Q: The target is a PTS EIIB type-2 domain-containing protein from Lacticaseibacillus.

Target sequence: MQILTVCGAGVGTSLMEKMFAEQILSAAGINATVDNADITSATPDDYDIVLTTSTFADMLPASSATIIVQDNIMDRNALQTKLLAAVATVED

Starting minibinder: SFLNKIKKIARKAKELLKKIAKKGKISKKKAEEKKDIVDEKGEEAYEKYTEEGMSEDLALMDFLGDLFDLVADFDPKELFNIVMDVLN

The two are predicted to dock like this:
């Protein structure tokens, strides 16, 4: 399972997204690789799942990846719910 | 409160930068420059909340993104642990 986190300029926000996602997946016992990138370097076709915000979701190249849009990553329960649902969908 | 969260994260991030400098991964001068950036970004986050009407969570996300940029090449996991301790 390959997951990409995407943010705007710089890598700080996508790195934070990556670390939240890794914590959630590890706690759920899910084996996945999480990479981070800014919007200019994002390659969503290389991934099963892309986690981003509404600002950048519309800027992504077209792909078959499942897109999670989460604007407030401080809402960790909402992020967990969306992430685990996406994992179940991809594994289906 | 939001201001207390910003102050606590900023303080702990500056302590982390001091540790990075002690390990020789950056110079003491560069560590002090990054500490000044931490304080500047904390003030900006508070102003986004108080003057621009940005939600606490979004202003905090901007602040944390800037902090992760400062330590991305060194010890981002330790900063993540700091953030989780403050938010929990």
């Amino acid at each position: 399972m390959q997951i990409l986190t995407v943010c705007g300029a710089g890598v700080g926000t996508s790195l934070m997204e990556k670390m939240f996602a890794e914590q959630i997946l590890s706690a759920a016992g899910i084996n996945a690789t999480v990479d981070n990138a800014d919007i200019t370097s994002a390659t969503p076709d290389d991934y099963d799942i892309v986690l981003t915000t509404s600002t950048f979701a519309d800027m992504l190249p077209a792909s078959s990846a499942t897109i999670i849009v989460q604007d407030n990553i401080m809402d960790r329960n909402a992020l967990q719910t969306k992430l685990l649902a996406a994992v179940a969908t991809v594994e289906d | 409160s939001f201001l207390n969260k910003i102050k606590k994260i900023a303080r702990k991030a500056k302590e982390l930068l001091k540790k990075i400098a002690k390990k020789g991964k950056i110079s003491k001068k560069k560590a002090e420059e990054k500490k000044d950036i931490v304080d500047e970004k904390g003030e900006e986050a508070y102003e986004k909340y108080t003057e621009e009407g940005m939600s606490e969570d979004l202003a905090l996300m901007d602040f944390l993104g800037d902090l992760f940029d400062l330590v991305a090449d060194f010890d981002p996991k330790e900063l993540f642990n700091i953030v989780m301790d403050v938010l929990n």

A: All structures and binding effects here are computed, not measured, and may be mistaken.

Q: What does Phe80→Ser do? In the binder's fourth helix, Phe80 rests against the target's Met19, Phe20 and Gln23.

A: Predicted affinity decreases sharply, and no reliable binding mode emerges. In this design, the ring probably covers a largely nonpolar patch that serine leaves exposed.

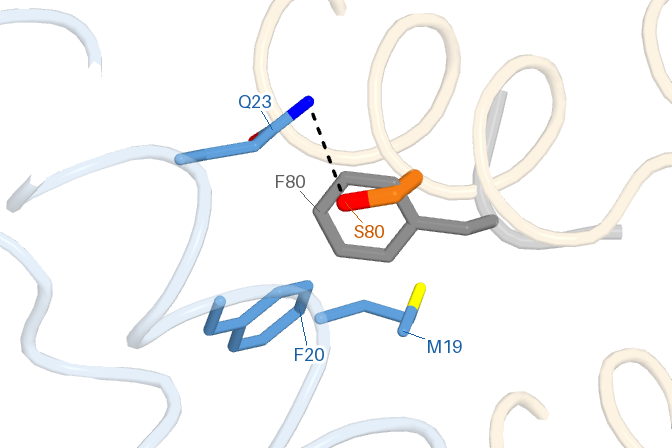
Phe80→Ser is shown with the old side chain in gray, the new in orange, and target Met19, Phe20 and Gln23 in blue. In every panel, a dashed line is a polar contact in that particular model; only those that persist from model to model count as bonds in the text.

Q: And Leu64→Ile, in the third helix, where leucine touches target Met16 and Met74?

A: It is predicted to be deleterious. Isoleucine reaches both methionines, but binder Leu60 loses target Met74, and binder Pro76 loses target Leu15. Branching nearer the backbone may shift the packing.

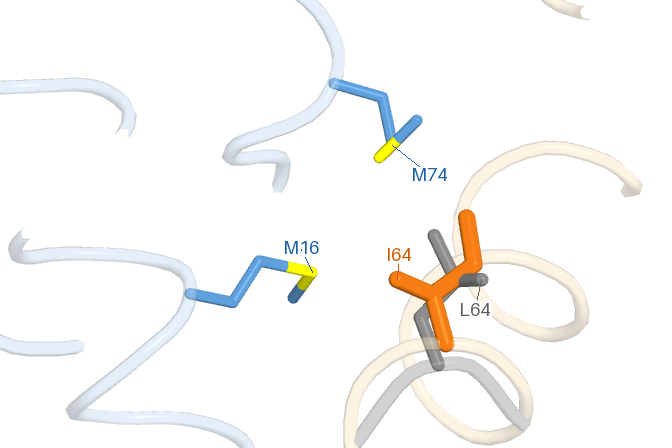
Leu64→Ile appears beside target Met16 and Met74.

Q: What about Phe68→Pro with Phe80→Glu? Third-helix Phe68 meets target Gly12, Leu15 and Met16, while Phe80 covers the patch around target Met19.

A: The pair is predicted to be strongly deleterious, leaving the binder's placement uncertain. Proline could distort the helix, and glutamate brings charge to a greasy surface; either might be responsible.

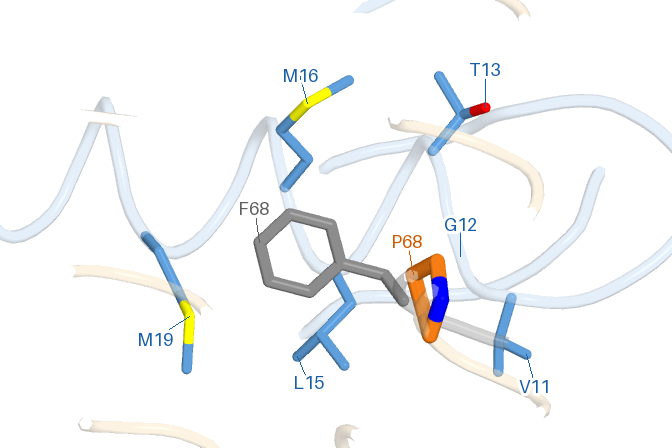
Phe68→Pro is overlaid on the earlier pose, near target Gly12, Leu15 and Met16.

Q: Suppose Leu64→Phe, Phe80→Leu and Met84→Arg come together. Leu64 and Phe80 contact target methionines, and fourth-helix Met84 touches target Phe20 and Arg76.

A: Predicted affinity decreases greatly, with no dependable complex. Crowding at position 64 or repulsion from target Arg76 is plausible, but the effects cannot be separated.

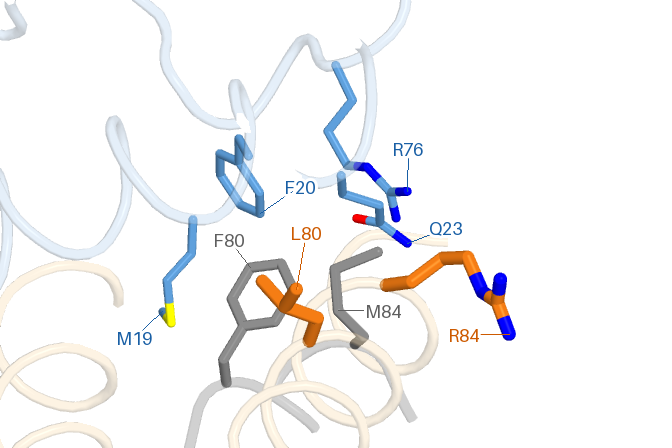
Phe80→Leu and Met84→Arg are drawn with target Met19, Phe20, Gln23 and Arg76.

Q: How does Leu64→Lys fare alone, next to target Met16 and Met74?

A: It is predicted to be highly deleterious, and the binder finds no convincing position. Burying a charge between methionines is probably costly.

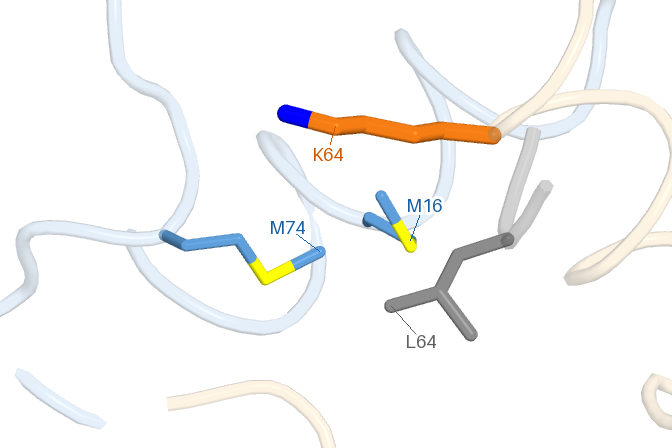
Leu64→Lys is shown with target Met16 and Met74.

Q: Take Asp57→Asn with Pro76→Gly. Third-helix Asp57 hydrogen-bonds to target Asn72 and touches target Met74; fourth-helix Pro76 lies against target Leu15 and Met19.

A: There is a large decrease in predicted affinity, and no clear bound arrangement. Losing the charge may weaken the hydrogen bond, or glycine may loosen the helix and its packing.

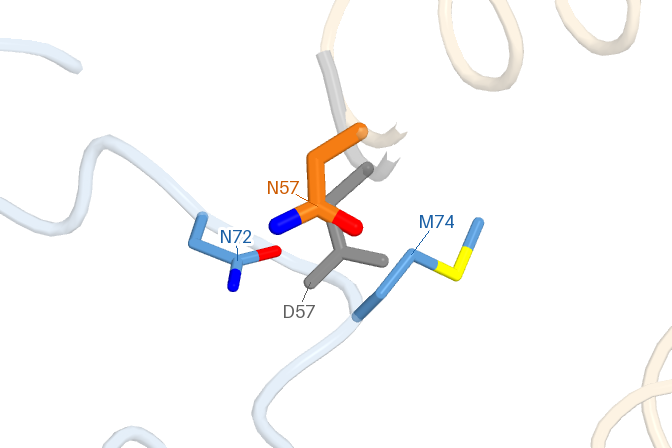
Asp57→Asn appears with target Asn72 and Met74.

Q: What of Lys35→Ala, Met61→Gln and Phe74→Glu? Third-helix Met61 lies along the target loop from Asp71 to Met74. The binder's second-helix Lys35 and loop residue Phe74 make no lasting target contact.

A: This variant is predicted to be neutral, so the starting sequence remains the best design so far. Gln61 touches target Ile73 and Met74 and hydrogen-bonds to the Ile73 backbone, perhaps offsetting lost packing against target Asp71 and Asn72.

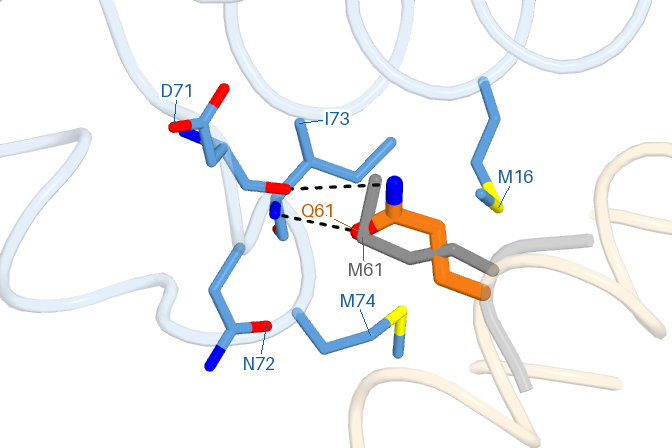
Met61→Gln is drawn beside target Met16 and Asp71 through Met74.

Q: And Met61→Gln, on that same loop, with Leu58→Tyr? Third-helix Leu58 only grazes target Asp71.

A: Predicted affinity increases, and both substitutions carry forward. Tyr58 lies against target Asp71 and Asn72, and Gln61 again bonds to target Ile73's backbone, though binder Asp69 loses its bond to target Val11. The larger ring may cover what glutamine vacates, but tyrosine's own share is not isolated.

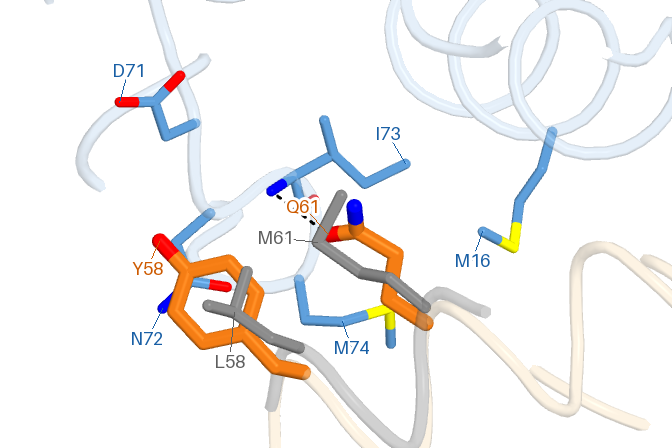
Met61→Gln and Leu58→Tyr appear with target Met16 and Asp71 through Met74.

Q: From there, what do Asp57→Leu, Gln61→Ile and Leu64→His do? Asp57 and Gln61 hydrogen-bond to the target loop, and Leu64 touches target Met16 and Met74.

A: They are predicted to be severely deleterious, with no trustworthy complex. Leucine and isoleucine side chains cannot make those bonds, and histidine may be too polar for its site.

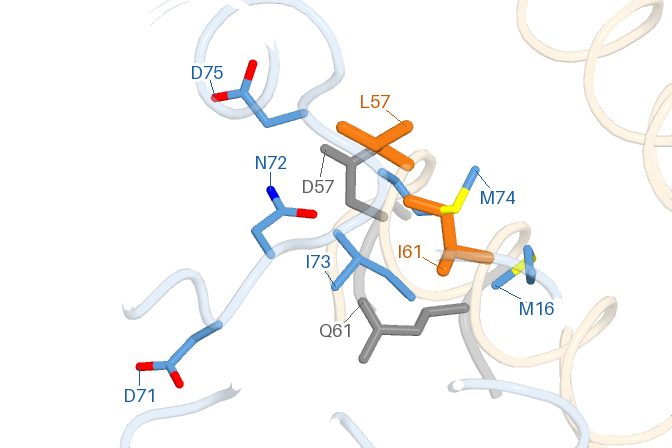
Gln61→Ile and Asp57→Leu are overlaid on the earlier pose, near target Asp71 through Asp75.

Q: Does Glu15→Lys matter? This first-helix residue has no stable target contact.

A: Predicted affinity is essentially unchanged, and the variant is set aside. Binder Pro76 gains contact with target Met19, but Lys15 stays off the interface, which probably explains the tolerance.

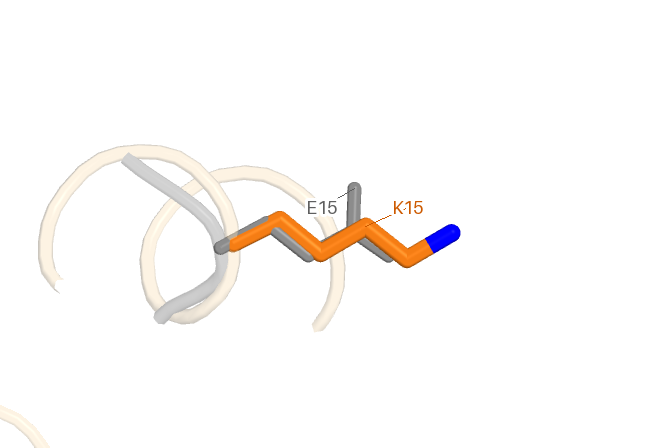
Glu15→Lys is shown with no target residue close enough to draw.

Q: Consider Gln61→Tyr, Phe68→Val and Leu87→Asp. Gln61 bonds to target Ile73, Phe68 covers target Gly12, Leu15 and Met16, and fourth-helix Leu87 now touches target Arg76.

A: Predicted affinity decreases steeply, and the binding mode is unresolved. Tyrosine may crowd the loop, valine offers less nonpolar surface, and aspartate may pack poorly.

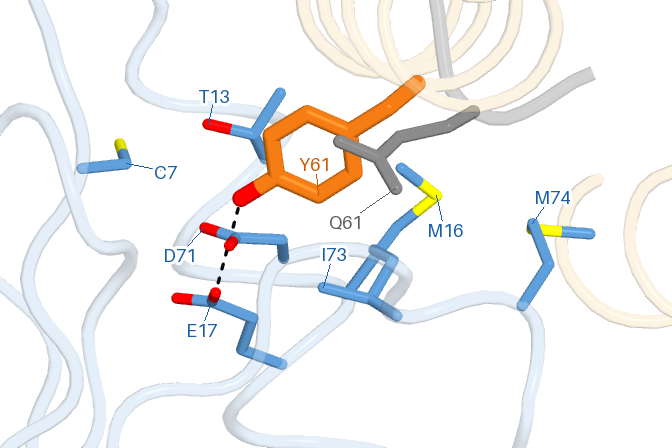
Gln61→Tyr appears among target residues including Thr13, Met16, Asp71 and Ile73.

Q: What about Glu15→Lys, Ala21→Lys and Phe80→Ser together? The first-helix pair lacks steady target contacts; Phe80 still meets target Met19, Phe20 and Gln23.

A: The combination is predicted to be beneficial and becomes the best design so far. Ser80 touches only target Met19, which binder Phe68 now reaches too. Binder Gln61 trades target Met74 for Met16 and adds a hydrogen bond to target Asp71's backbone. Serine was strongly deleterious in the starting design, so context appears to matter: with Tyr58 and Gln61 holding the loop, a smaller residue may let the binder settle differently. The contacts reveal no role for the lysines.

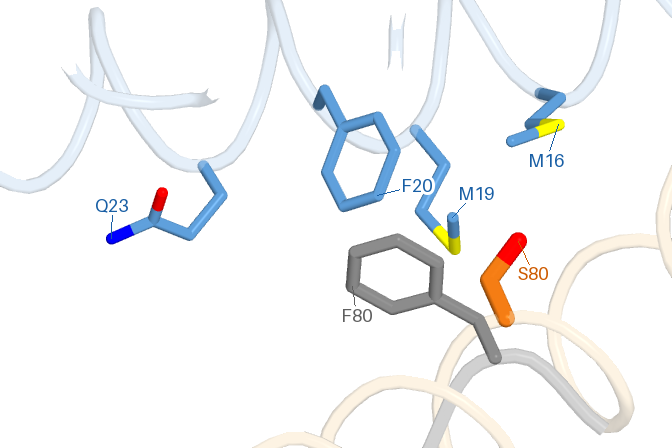
Phe80→Ser is drawn with target Met16, Met19, Phe20 and Gln23.

Q: And Leu60→Met, where the third helix touches target Met74?

A: Predicted affinity increases, so Met60 is kept. It touches the same target methionine, while binder Leu64 loses that contact. A flexible chain might fit more snugly, but the contacts alone do not explain the gain.

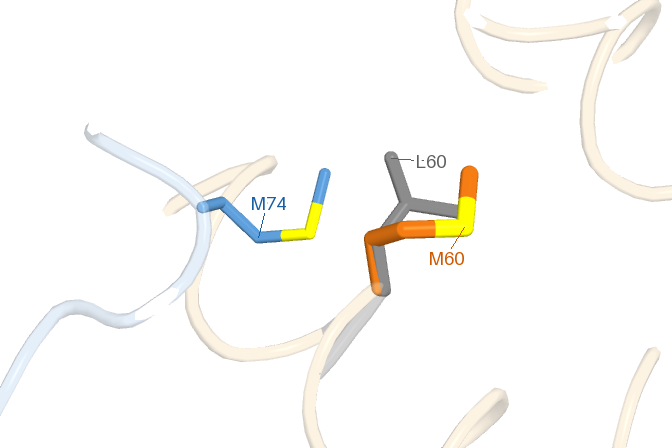
Leu60→Met appears beside target Met74.

Q: How about Lys30→Glu with Asp36→Lys, second-helix positions without persistent target contacts?

A: These are predicted to be neutral and are not retained. Neither new residue engages the target, so their charges probably matter little.

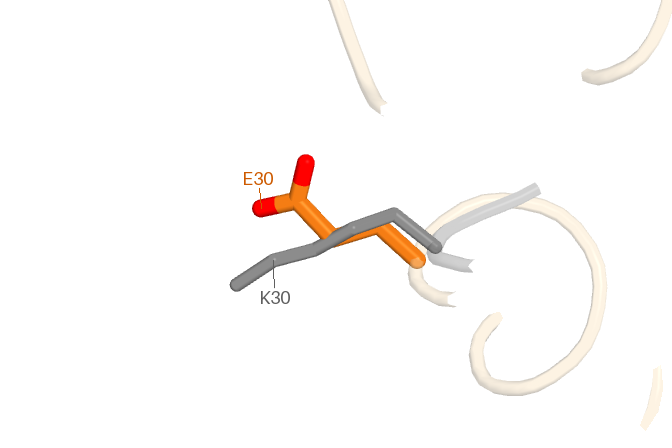
Lys30→Glu is shown with no target residue nearby.

Q: What follows from Leu64→Phe and Val83→Ser? Leu64 now touches target Met16, and fourth-helix Val83 touches target Met19.

A: Predicted affinity decreases markedly, without a credible bound structure. Phenylalanine may be too bulky, and serine may give up useful nonpolar packing.

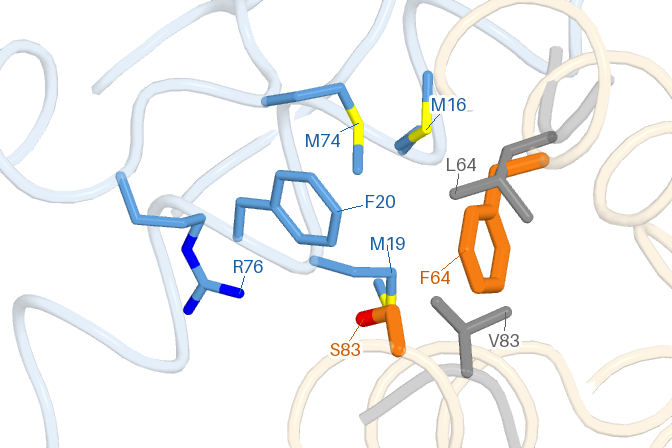
Leu64→Phe and Val83→Ser appear with target Met16, Met19, Phe20 and Met74.

Q: And Gln61→Ile, Gly65→Met and Asp69→Asn, all in the third helix? Gln61 bonds to the target backbone at Asp71 and Ile73, and Asp69 at Val11 and Gly12. Gly65 just brushes target Gly12, Thr13 and Met16.

A: This variant is predicted to be strongly deleterious, with no settled placement. Possible causes are lost glutamine hydrogen bonds, methionine crowding a close approach, and asparagine accepting backbone hydrogen bonds less strongly than aspartate.

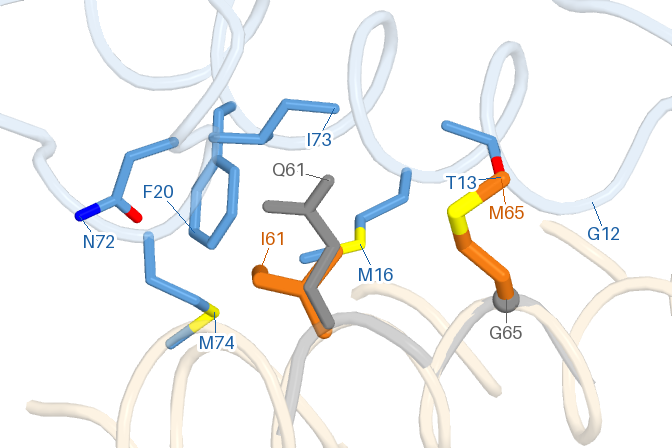
Gln61→Ile and Gly65→Met are overlaid on the earlier pose, near target Gly12, Thr13, Met16 and Ile73.

Q: What do Asp36→Lys and Gly42→Ala do? Neither second-helix residue consistently touches the target.

A: Predicted affinity stays about level, and neither is adopted. Both remain outside the interface, the likely reason for the small effect.

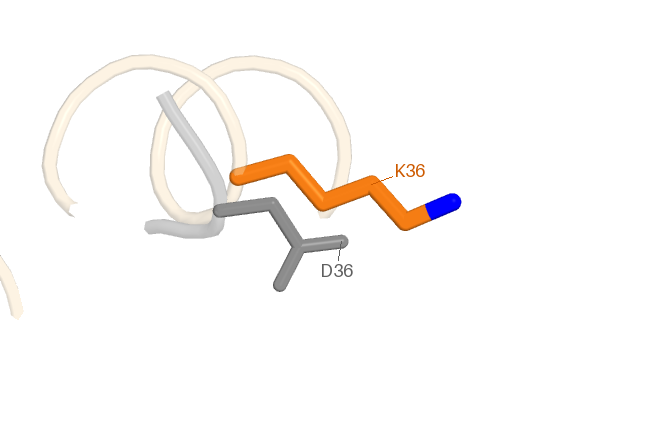
Asp36→Lys is shown with no target residue in drawing range.

Q: Which design is best overall?

A: The one carrying Glu15→Lys, Ala21→Lys, Leu58→Tyr, Leu60→Met, Met61→Gln and Phe80→Ser. Its predicted affinity increases greatly over the start, and its interface is modelled with confidence.

Its sequence: SFLNKIKKIARKAKKLLKKIKKKGKISKKKAEEKKDIVDEKGEEAYEKYTEEGMSEDYAMQDFLGDLFDLVADFDPKELSNIVMDVLN

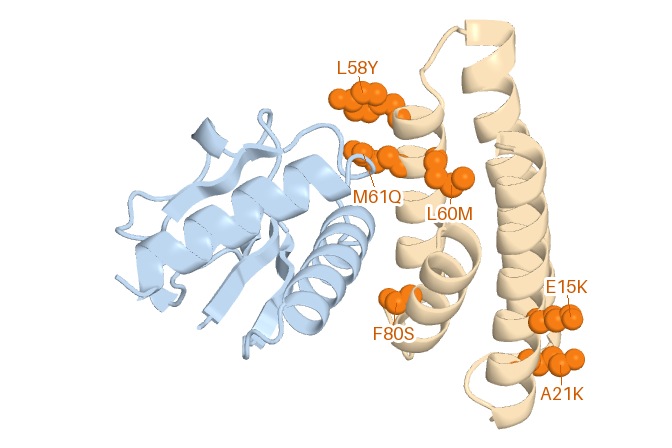
The final complex shows the target in pale blue, the binder in pale orange and the substituted side chains as orange spheres.

Q: So what does this target want from a binder?

A: The predictions favor a third helix with a nonpolar middle and polar groups that grip the target's loops. Binder Asp57 bonds to target Asn72, with aromatic Tyr58 alongside. Binder Gln61 bonds to the target backbone at Asp71 and Ile73, and binder Asp69 does so at Val11 and Gly12. Among them, Met60 covers target Met74, while Leu64 and Phe68 cover the area around target Met16.

Further along, nonpolar Pro76, Val83, Met84 and Leu87 on the binder meet the target helix bearing Leu15, Met19 and Phe20, and binder Asn88 bonds to target Arg76. Serine at binder position 80 is favored only in combination with other changes.

The predictions argue most directly against isoleucine or lysine in place of binder Leu64. They also disfavor variants that remove the loop-binding side chains, replace Phe68 or enlarge Gly65, though that evidence comes from combined substitutions. Charge changes away from the interface do little by themselves.